Changing an antibody Fv against an AMP-binding enzyme

The target is an AMP-binding enzyme from Pseudomonadaceae, possibly one domain of it: MRRIDGVQDAAVRLQGEGDEACLVGYVETRAEGAPGRVQIRRALHLSLPHYMIPSRIVLLESLPKTPSGKIDRKRLPEPA

The starting heavy and light chains, each numbered sequentially: VH: EVQLQQSGAELVRPGALVKLSCKASGFTSTYYDMHWVKQRPEQGLELIGWIYDPLDITIYDPKFQDKASITADTSSNTAYLQLSSLTSEDTAVYYCARVGRHYIKYWGQGTTLTVSS VL: DIKMTQSPSSMSASLGESVTITCKASRDISKYLSWYQQKPWKSPKTLIYYTDRLEDGVPSRFSGSGSGQDYSLTISSLESDDTATYYCLQLYSPSPTFGSGTKLELK

The predicted pose of the binder on its target:
Amino acid sequence: MRRIDGVQDAAVRLQGEGDEACLVGYVETRAEGAPGRVQIRRALHLSLPHYMIPSRIVLLESLPKTPSGKIDRKRLPEPA
Amino acid sequence: EVQLQQSGAELVRPGALVKLSCKASGFTSTYYDMHWVKQRPEQGLELIGWIYDPLDITIYDPKFQDKASITADTSSNTAYLQLSSLTSEDTAVYYCARVGRHYIKYWGQGTTLTVSS
Amino acid sequence: DIKMTQSPSSMSASLGESVTITCKASRDISKYLSWYQQKPWKSPKTLIYYTDRLEDGVPSRFSGSGSGQDYSLTISSLESDDTATYYCLQLYSPSPTFGSGTKLELK
């Protein structure tokens, strides 16, 4: 994911339970000239099998971080 | 030639912790994934989970959420499966496996874990 | 979790016959299904991916079909080397699941 132009950082979280569980990708992009959700998913389809590709992409200006500078997955927003 | 080389057989006591390894070699892909599969004696295959290091994500089947920990060291092309609080139910052969293009294609030779008191 | 119901659990057949193994998913998996062959004491080997695409080096007497929830593997012109256990695997959900396996023995 970081190999896509305009993507600064990314994280993925499993959301939901049972048969409804899906992957949600959170992508840090620059506001201007950044790829959209469709472009990001298309790029992932070139190199990843379907089940590893997030079904939802949330674009963020910045990813939440812990005090140590690691991505704070607990503070990732719920997808709309 | 593409190979997945797994660590040797383990004989451990109940309640112990074990860490199994799987080293990948000969791959030209820049993507790093690894899947771990459990097979108890005379039983079927169960996916434990998978890791994809470029996205920093690890997914576990719910049955293994509190049993297994999957990690990777991309600098050595090695993935690890750690199993905790071992019981006789953990006696099995454990395989690592990696995707080719869009499906799980490459398999390690398997590591036999025996949990015996 | 998506449940994969594989049948039959075991079967016997003669050289040269054709056999069909089925897998039913608990939901539509949009053809994201693979078939694996495993011989005793060996690692699984990929036969077919994406329902009907044959892995390189796999004989054309192996074929797959299906859609939605219902999938099958057909082995025509059985040879003694086909004695093995066969598994389906759904690769649709983030937590892929195997079928329970079908043990094939030649008479």

All structures here are computer models, and all outcomes are predicted from them rather than measured.

Problem 1. Rate heavy Leu55 to Ile with light Pro96 to Leu: helps, hurts, or neutral?

Solution. It hurts predicted binding badly. Heavy Leu55 rests against target Met1 and Val12, and light Pro96 against target Tyr51. The variant cannot be placed reliably, which suggests that shape matters as well as hydrophobicity at one or both sites. The starting design remains the baseline.

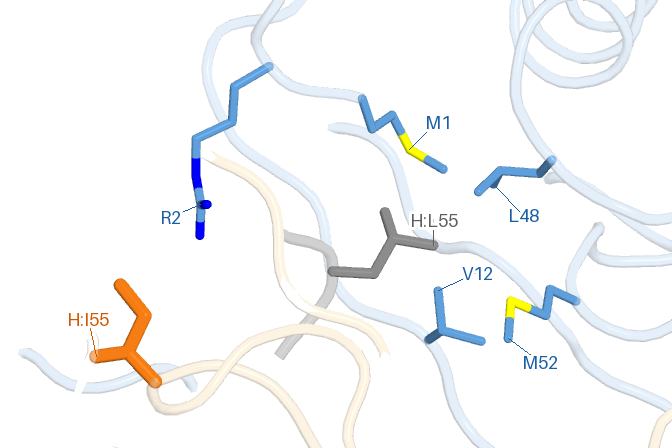
Heavy Leu55 to Ile, overlaid on the baseline pose near target Met1 and Val12, with the old side chain gray, the new orange and the target blue. Here and below, any dashes link polar atoms that lie close in one sampled model; the text counts only contacts that most of the models share.

Problem 2. Should I expect heavy Ile59 to Ser with light Leu91 to Ile to boost binding?

Solution. No, expect a steep decline. Heavy Ile59 covers target Leu14 and Leu23, while light Leu91 meets target Tyr51. No dependable pose emerges, but small, polar serine seems a poor partner for two leucines.

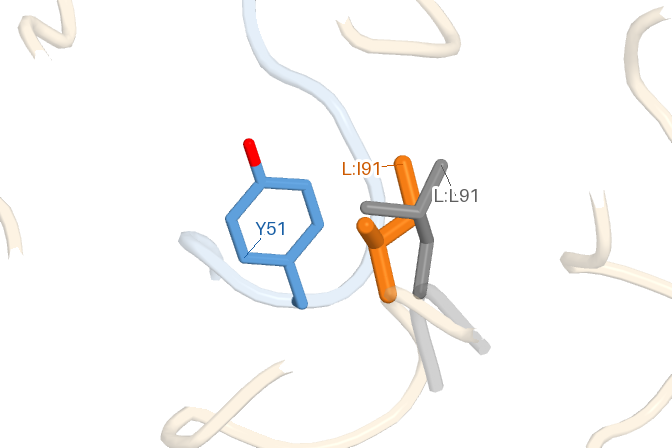
Light Leu91 to Ile, overlaid on the baseline pose beside target Tyr51.

Problem 3. Would adopting heavy Asp33 to Glu and heavy Tyr103 to Phe improve the baseline?

Solution. No, a large setback is predicted. Heavy Asp33 touches target Met52, and heavy Tyr103 has no consistent target contact. The longer glutamate may crowd the interface, though the variant's placement is too uncertain to tell.

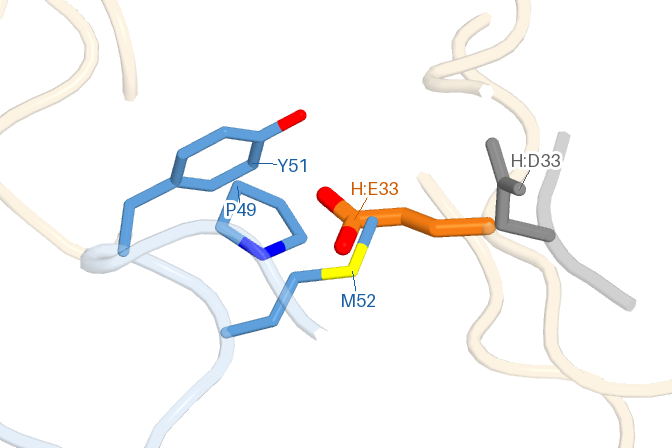
Heavy Asp33 to Glu, overlaid on the baseline pose near target Tyr51 and Met52.

Problem 4. Rate heavy Ile57 to Val with heavy Arg101 to Thr: helps, hurts, or neutral?

Solution. It helps predicted binding, and both changes enter the baseline. Heavy Val57 keeps the contact with target Val12. Heavy Thr101 grazes target Leu46 through Pro49, where arginine grazed only the last two. Heavy Leu55 gains a backbone hydrogen bond with target Val12, while light Asp1 loses one with target Gly18. The smaller side chains may let the heavy chain settle closer.

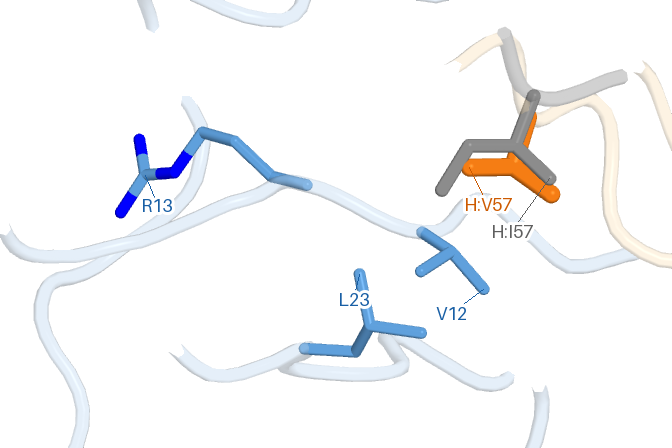
Heavy Ile57 to Val near target Val12, Arg13 and Leu23.

Problem 5. Should I expect heavy Tyr52 to Asn with heavy Asp56 to Met to boost binding?

Solution. No, expect a sharp drop. Heavy Tyr52 lies against target Leu48, and heavy Asp56 makes a salt bridge and a backbone hydrogen bond with target Arg73. Removing the ring, the charge or both could explain why no convincing complex emerges.

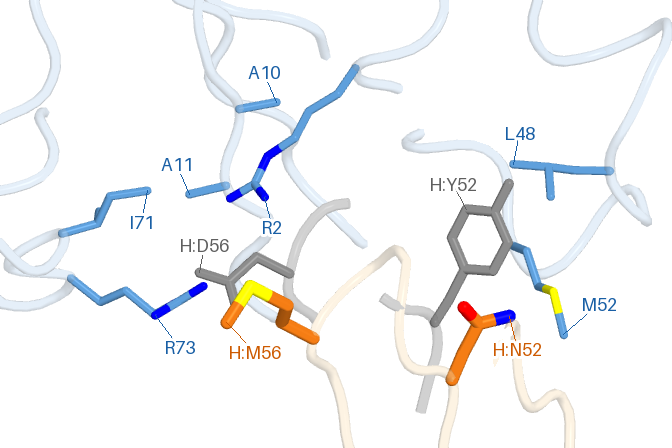
Heavy Asp56 to Met and Tyr52 to Asn near target Leu48 and Arg73.

Problem 6. Would adopting heavy Asp33 to Gly and heavy Thr101 to Lys improve the baseline?

Solution. No, the prediction is a setback. Lacking a side chain, heavy Gly33 only brushes target Met52, which aspartate packed against. Heavy Lys101 skims just target Leu48 and Pro49, and the backbone bond between heavy Leu55 and target Val12 disappears. That echoes the earlier arginine, so a long, positive side chain may fit poorly here.

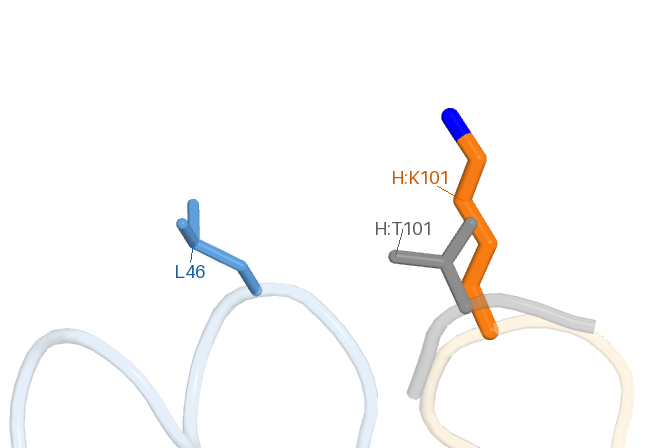
Heavy Thr101 to Lys near target Leu46.

Problem 7. Rate heavy Ile59 to Val with light Tyr92 to Pro: helps, hurts, or neutral?

Solution. It greatly hurts modelled binding, leaving no trustworthy pose. Valine may reach target Leu14 and Leu23 less well than isoleucine does. Light Tyr92 only grazes target His50 and Tyr51, but proline could distort its loop.

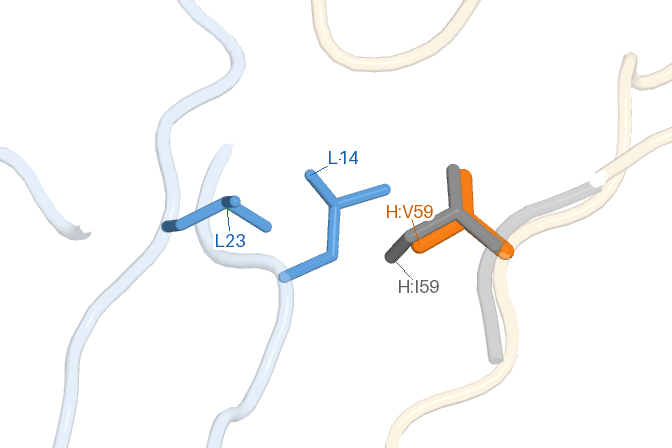
Heavy Ile59 to Val, overlaid on the baseline pose near target Leu14 and Leu23.

Problem 8. Should I expect heavy Asp33 to Phe with heavy Asp53 to Trp to boost binding?

Solution. No, expect a large decline. Heavy Asp33 already reaches target Met52, while heavy Asp53 has no regular target partner. The variant finds no clear placement, perhaps because there is no room for the rings.

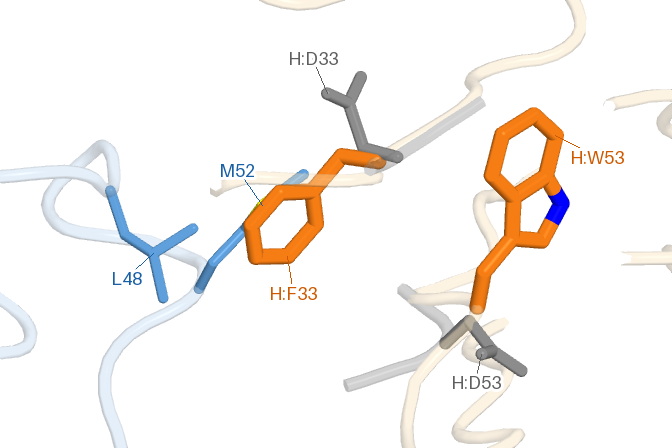
Heavy Asp33 to Phe and Asp53 to Trp, overlaid on the baseline pose near target Leu48 and Met52.

Problem 9. Would adopting heavy Tyr31 to Lys and heavy Ile104 to Val improve the baseline?

Solution. No, a severe setback is predicted, with no reliable pose. In the baseline, heavy Tyr31 makes no lasting target contact and heavy Ile104 hardly reaches target Tyr51. The contacts do not explain this result.

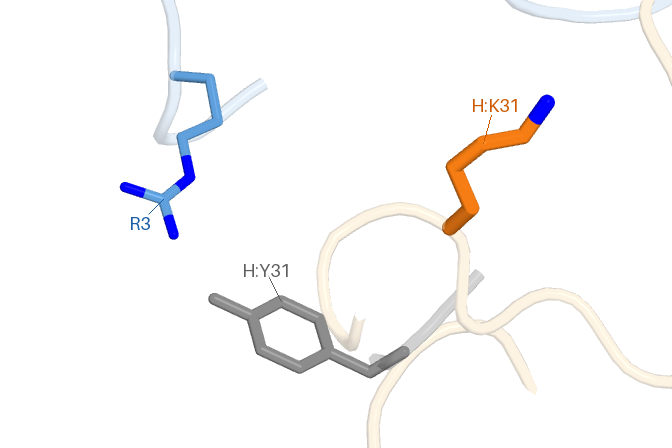
Heavy Tyr31 to Lys, overlaid on the baseline pose near target Arg3.

Problem 10. Rate heavy Asp33 to Trp with heavy Trp50 to Ile: helps, hurts, or neutral?

Solution. It hurts predicted binding severely, and the pose becomes uncertain. Heavy Trp50 spans target Leu23, Tyr51 and Met52, a surface isoleucine probably cannot cover. Tryptophan at heavy position 33 may also crowd target Met52.

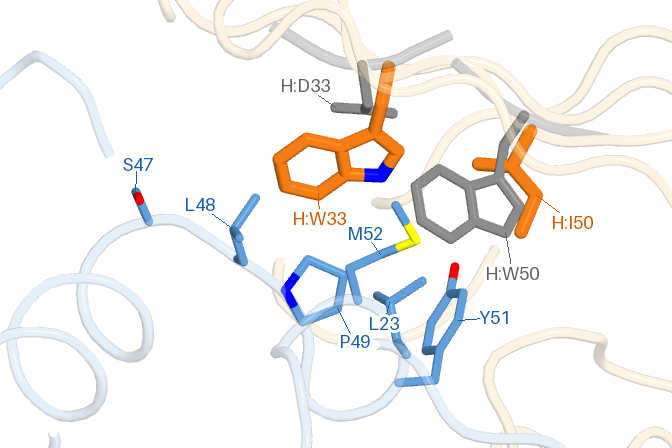
Heavy Trp50 to Ile and Asp33 to Trp near target Leu23, Tyr51 and Met52.

Problem 11. Should I expect heavy Asp56 to Ser with light Ser95 to Arg to boost binding?

Solution. Yes, a boost is predicted, and both changes join the baseline. Heavy Ser56 gives up the salt bridge to target Arg73, but keeps the backbone hydrogen bond and now touches target Ala11. Light Arg95 leans on target Leu14, where serine had no steady contact. The added packing may outweigh the lost charge pair.

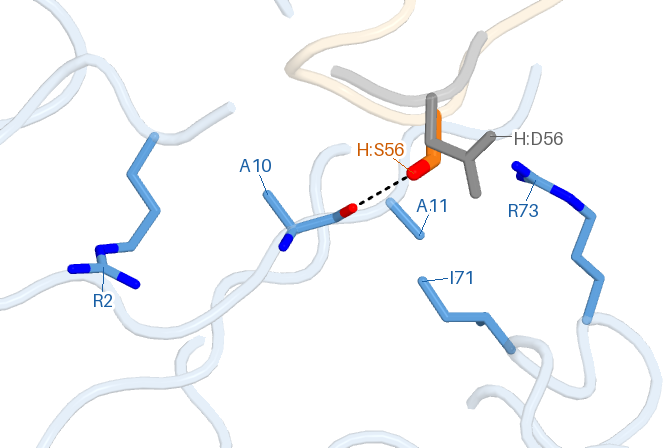
Heavy Asp56 to Ser near target Ala11 and Arg73.

Problem 12. Would adopting heavy Tyr32 to Trp and heavy His35 to Phe improve the baseline?

Solution. No, expect a major setback, with no credible placement. Heavy Tyr32 contacts target Met1, where tryptophan may be too bulky. Heavy His35 makes a hydrogen bond to target Tyr51 that a phenylalanine ring cannot supply.

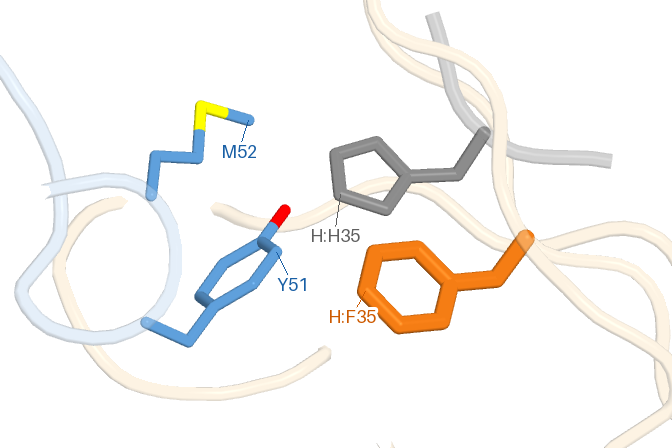
Heavy His35 to Phe near target Tyr51 and Met52.

Problem 13. Rate heavy Tyr52 to Trp with heavy Ile59 to Ala: helps, hurts, or neutral?

Solution. It hurts computed binding greatly. Heavy Trp52 keeps target Leu48 and adds Met52, but heavy Ala59 loses target Leu14 and Leu23. Heavy Leu55 trades its packing and backbone bond with target Val12 for contact with target Ala10, and heavy Ser56 loses its bond to target Arg73. Although heavy Tyr31 picks up target Ser47, the heavy CDR2 loop appears to have slipped.

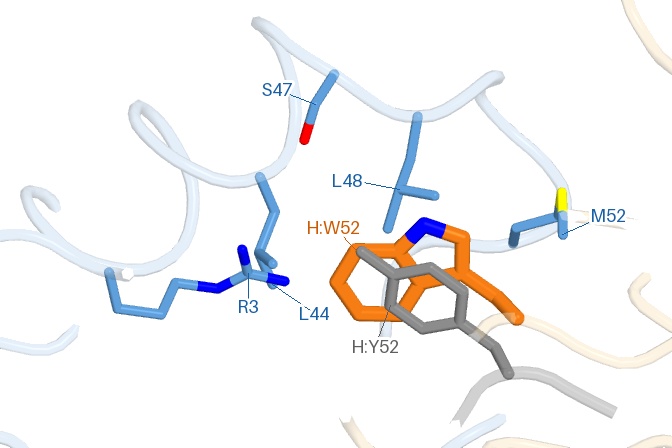
Heavy Tyr52 to Trp near target Leu48 and Met52.

Problem 14. Should I expect heavy Ser56 to His with heavy Ile104 to Val to boost binding?

Solution. Yes, expect a boost, and this variant becomes the baseline. Heavy His56 retains serine's contacts with target Ala11 and Arg73, adding a hydrogen bond to target Asp9 and packing against target Ile71. Heavy Val104, like isoleucine, only brushes target Tyr51. A polar ring plausibly suits the mixed surface around heavy position 56, though neither change is tested alone.

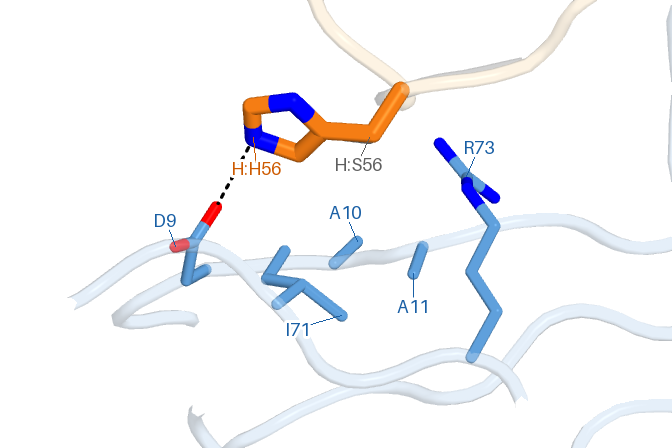
Heavy Ser56 to His near target Asp9, Ala11, Ile71 and Arg73.

Problem 15. Would adopting heavy His35 to Tyr and light Pro94 to Ile improve the baseline?

Solution. No, the predicted setback is large, and the pose is unresolved. Tyrosine may be too long to reproduce histidine's hydrogen bond to target Tyr51. Light Pro94 sits against target Leu14 and Leu23, and its rigid ring may also hold the loop in shape.

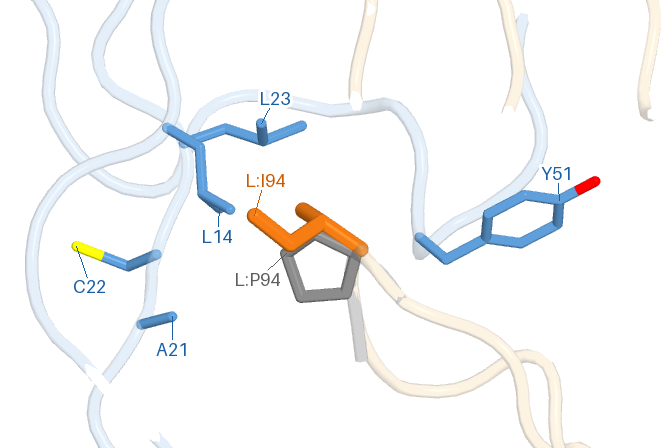
Light Pro94 to Ile, overlaid on the baseline pose near target Leu14 and Leu23.

Problem 16. Rate heavy His56 to Asp with light Arg95 to Pro: helps, hurts, or neutral?

Solution. It hurts predicted binding badly, and no secure pose emerges. The changes remove the ring that meets target Asp9 and Ile71 and the arginine that reaches target Leu14. Earlier baselines tolerate heavy Asp56, so suspicion falls on light Pro95, which makes three consecutive prolines.

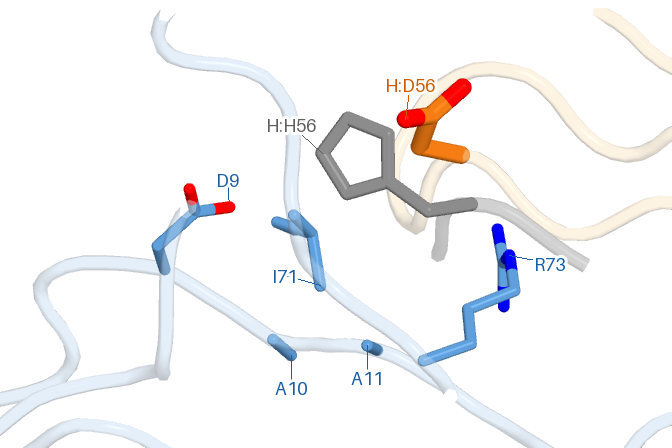
Heavy His56 to Asp, overlaid on the baseline pose near target Asp9, Ile71 and Arg73.

The best design comes from trial 14 and is predicted to bind far better than the start. It carries heavy Asp56 to His, Ile57 to Val, Arg101 to Thr and Ile104 to Val, plus light Ser95 to Arg: VH: EVQLQQSGAELVRPGALVKLSCKASGFTSTYYDMHWVKQRPEQGLELIGWIYDPLHVTIYDPKFQDKASITADTSSNTAYLQLSSLTSEDTAVYYCARVGTHYVKYWGQGTTLTVSS VL: DIKMTQSPSSMSASLGESVTITCKASRDISKYLSWYQQKPWKSPKTLIYYTDRLEDGVPSRFSGSGSGQDYSLTISSLESDDTATYYCLQLYSPRPTFGSGTKLELK

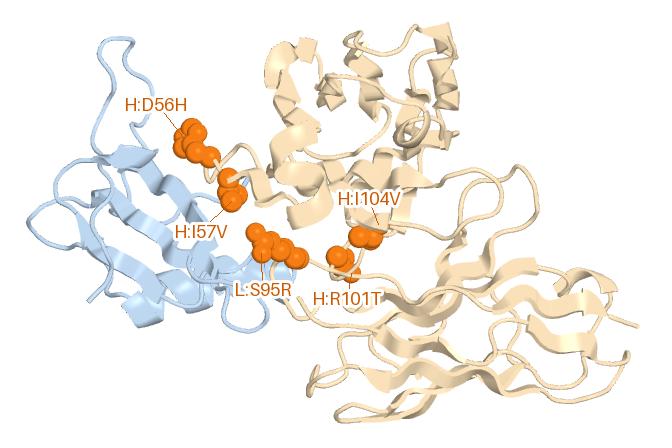
The final complex, with the target pale blue, the binder pale orange and the changed side chains as orange spheres.

The predictions favor close hydrophobic cover of two target patches. Around target Tyr51 and Met52, that means a broad aromatic at heavy Trp50, supported by light Leu91 and Pro96, with compact heavy Asp33 and hydrogen-bonding heavy His35 alongside. Around target Leu14 and Leu23, it means heavy Ile59, light Pro94 and the long side chain of light Arg95.

They also favor heavy Tyr52 against target Leu48, aliphatic heavy Leu55 and Val57 against target Val12, a polar ring at heavy position 56 and a small, neutral residue at heavy 101. Because the changes come in pairs, each preference is an inference. With that caution, the predictions discourage shrinking heavy Trp50 or Ile59, resizing heavy Asp33, replacing heavy His35 with a larger ring, and adding or removing prolines in the light CDR3 loop.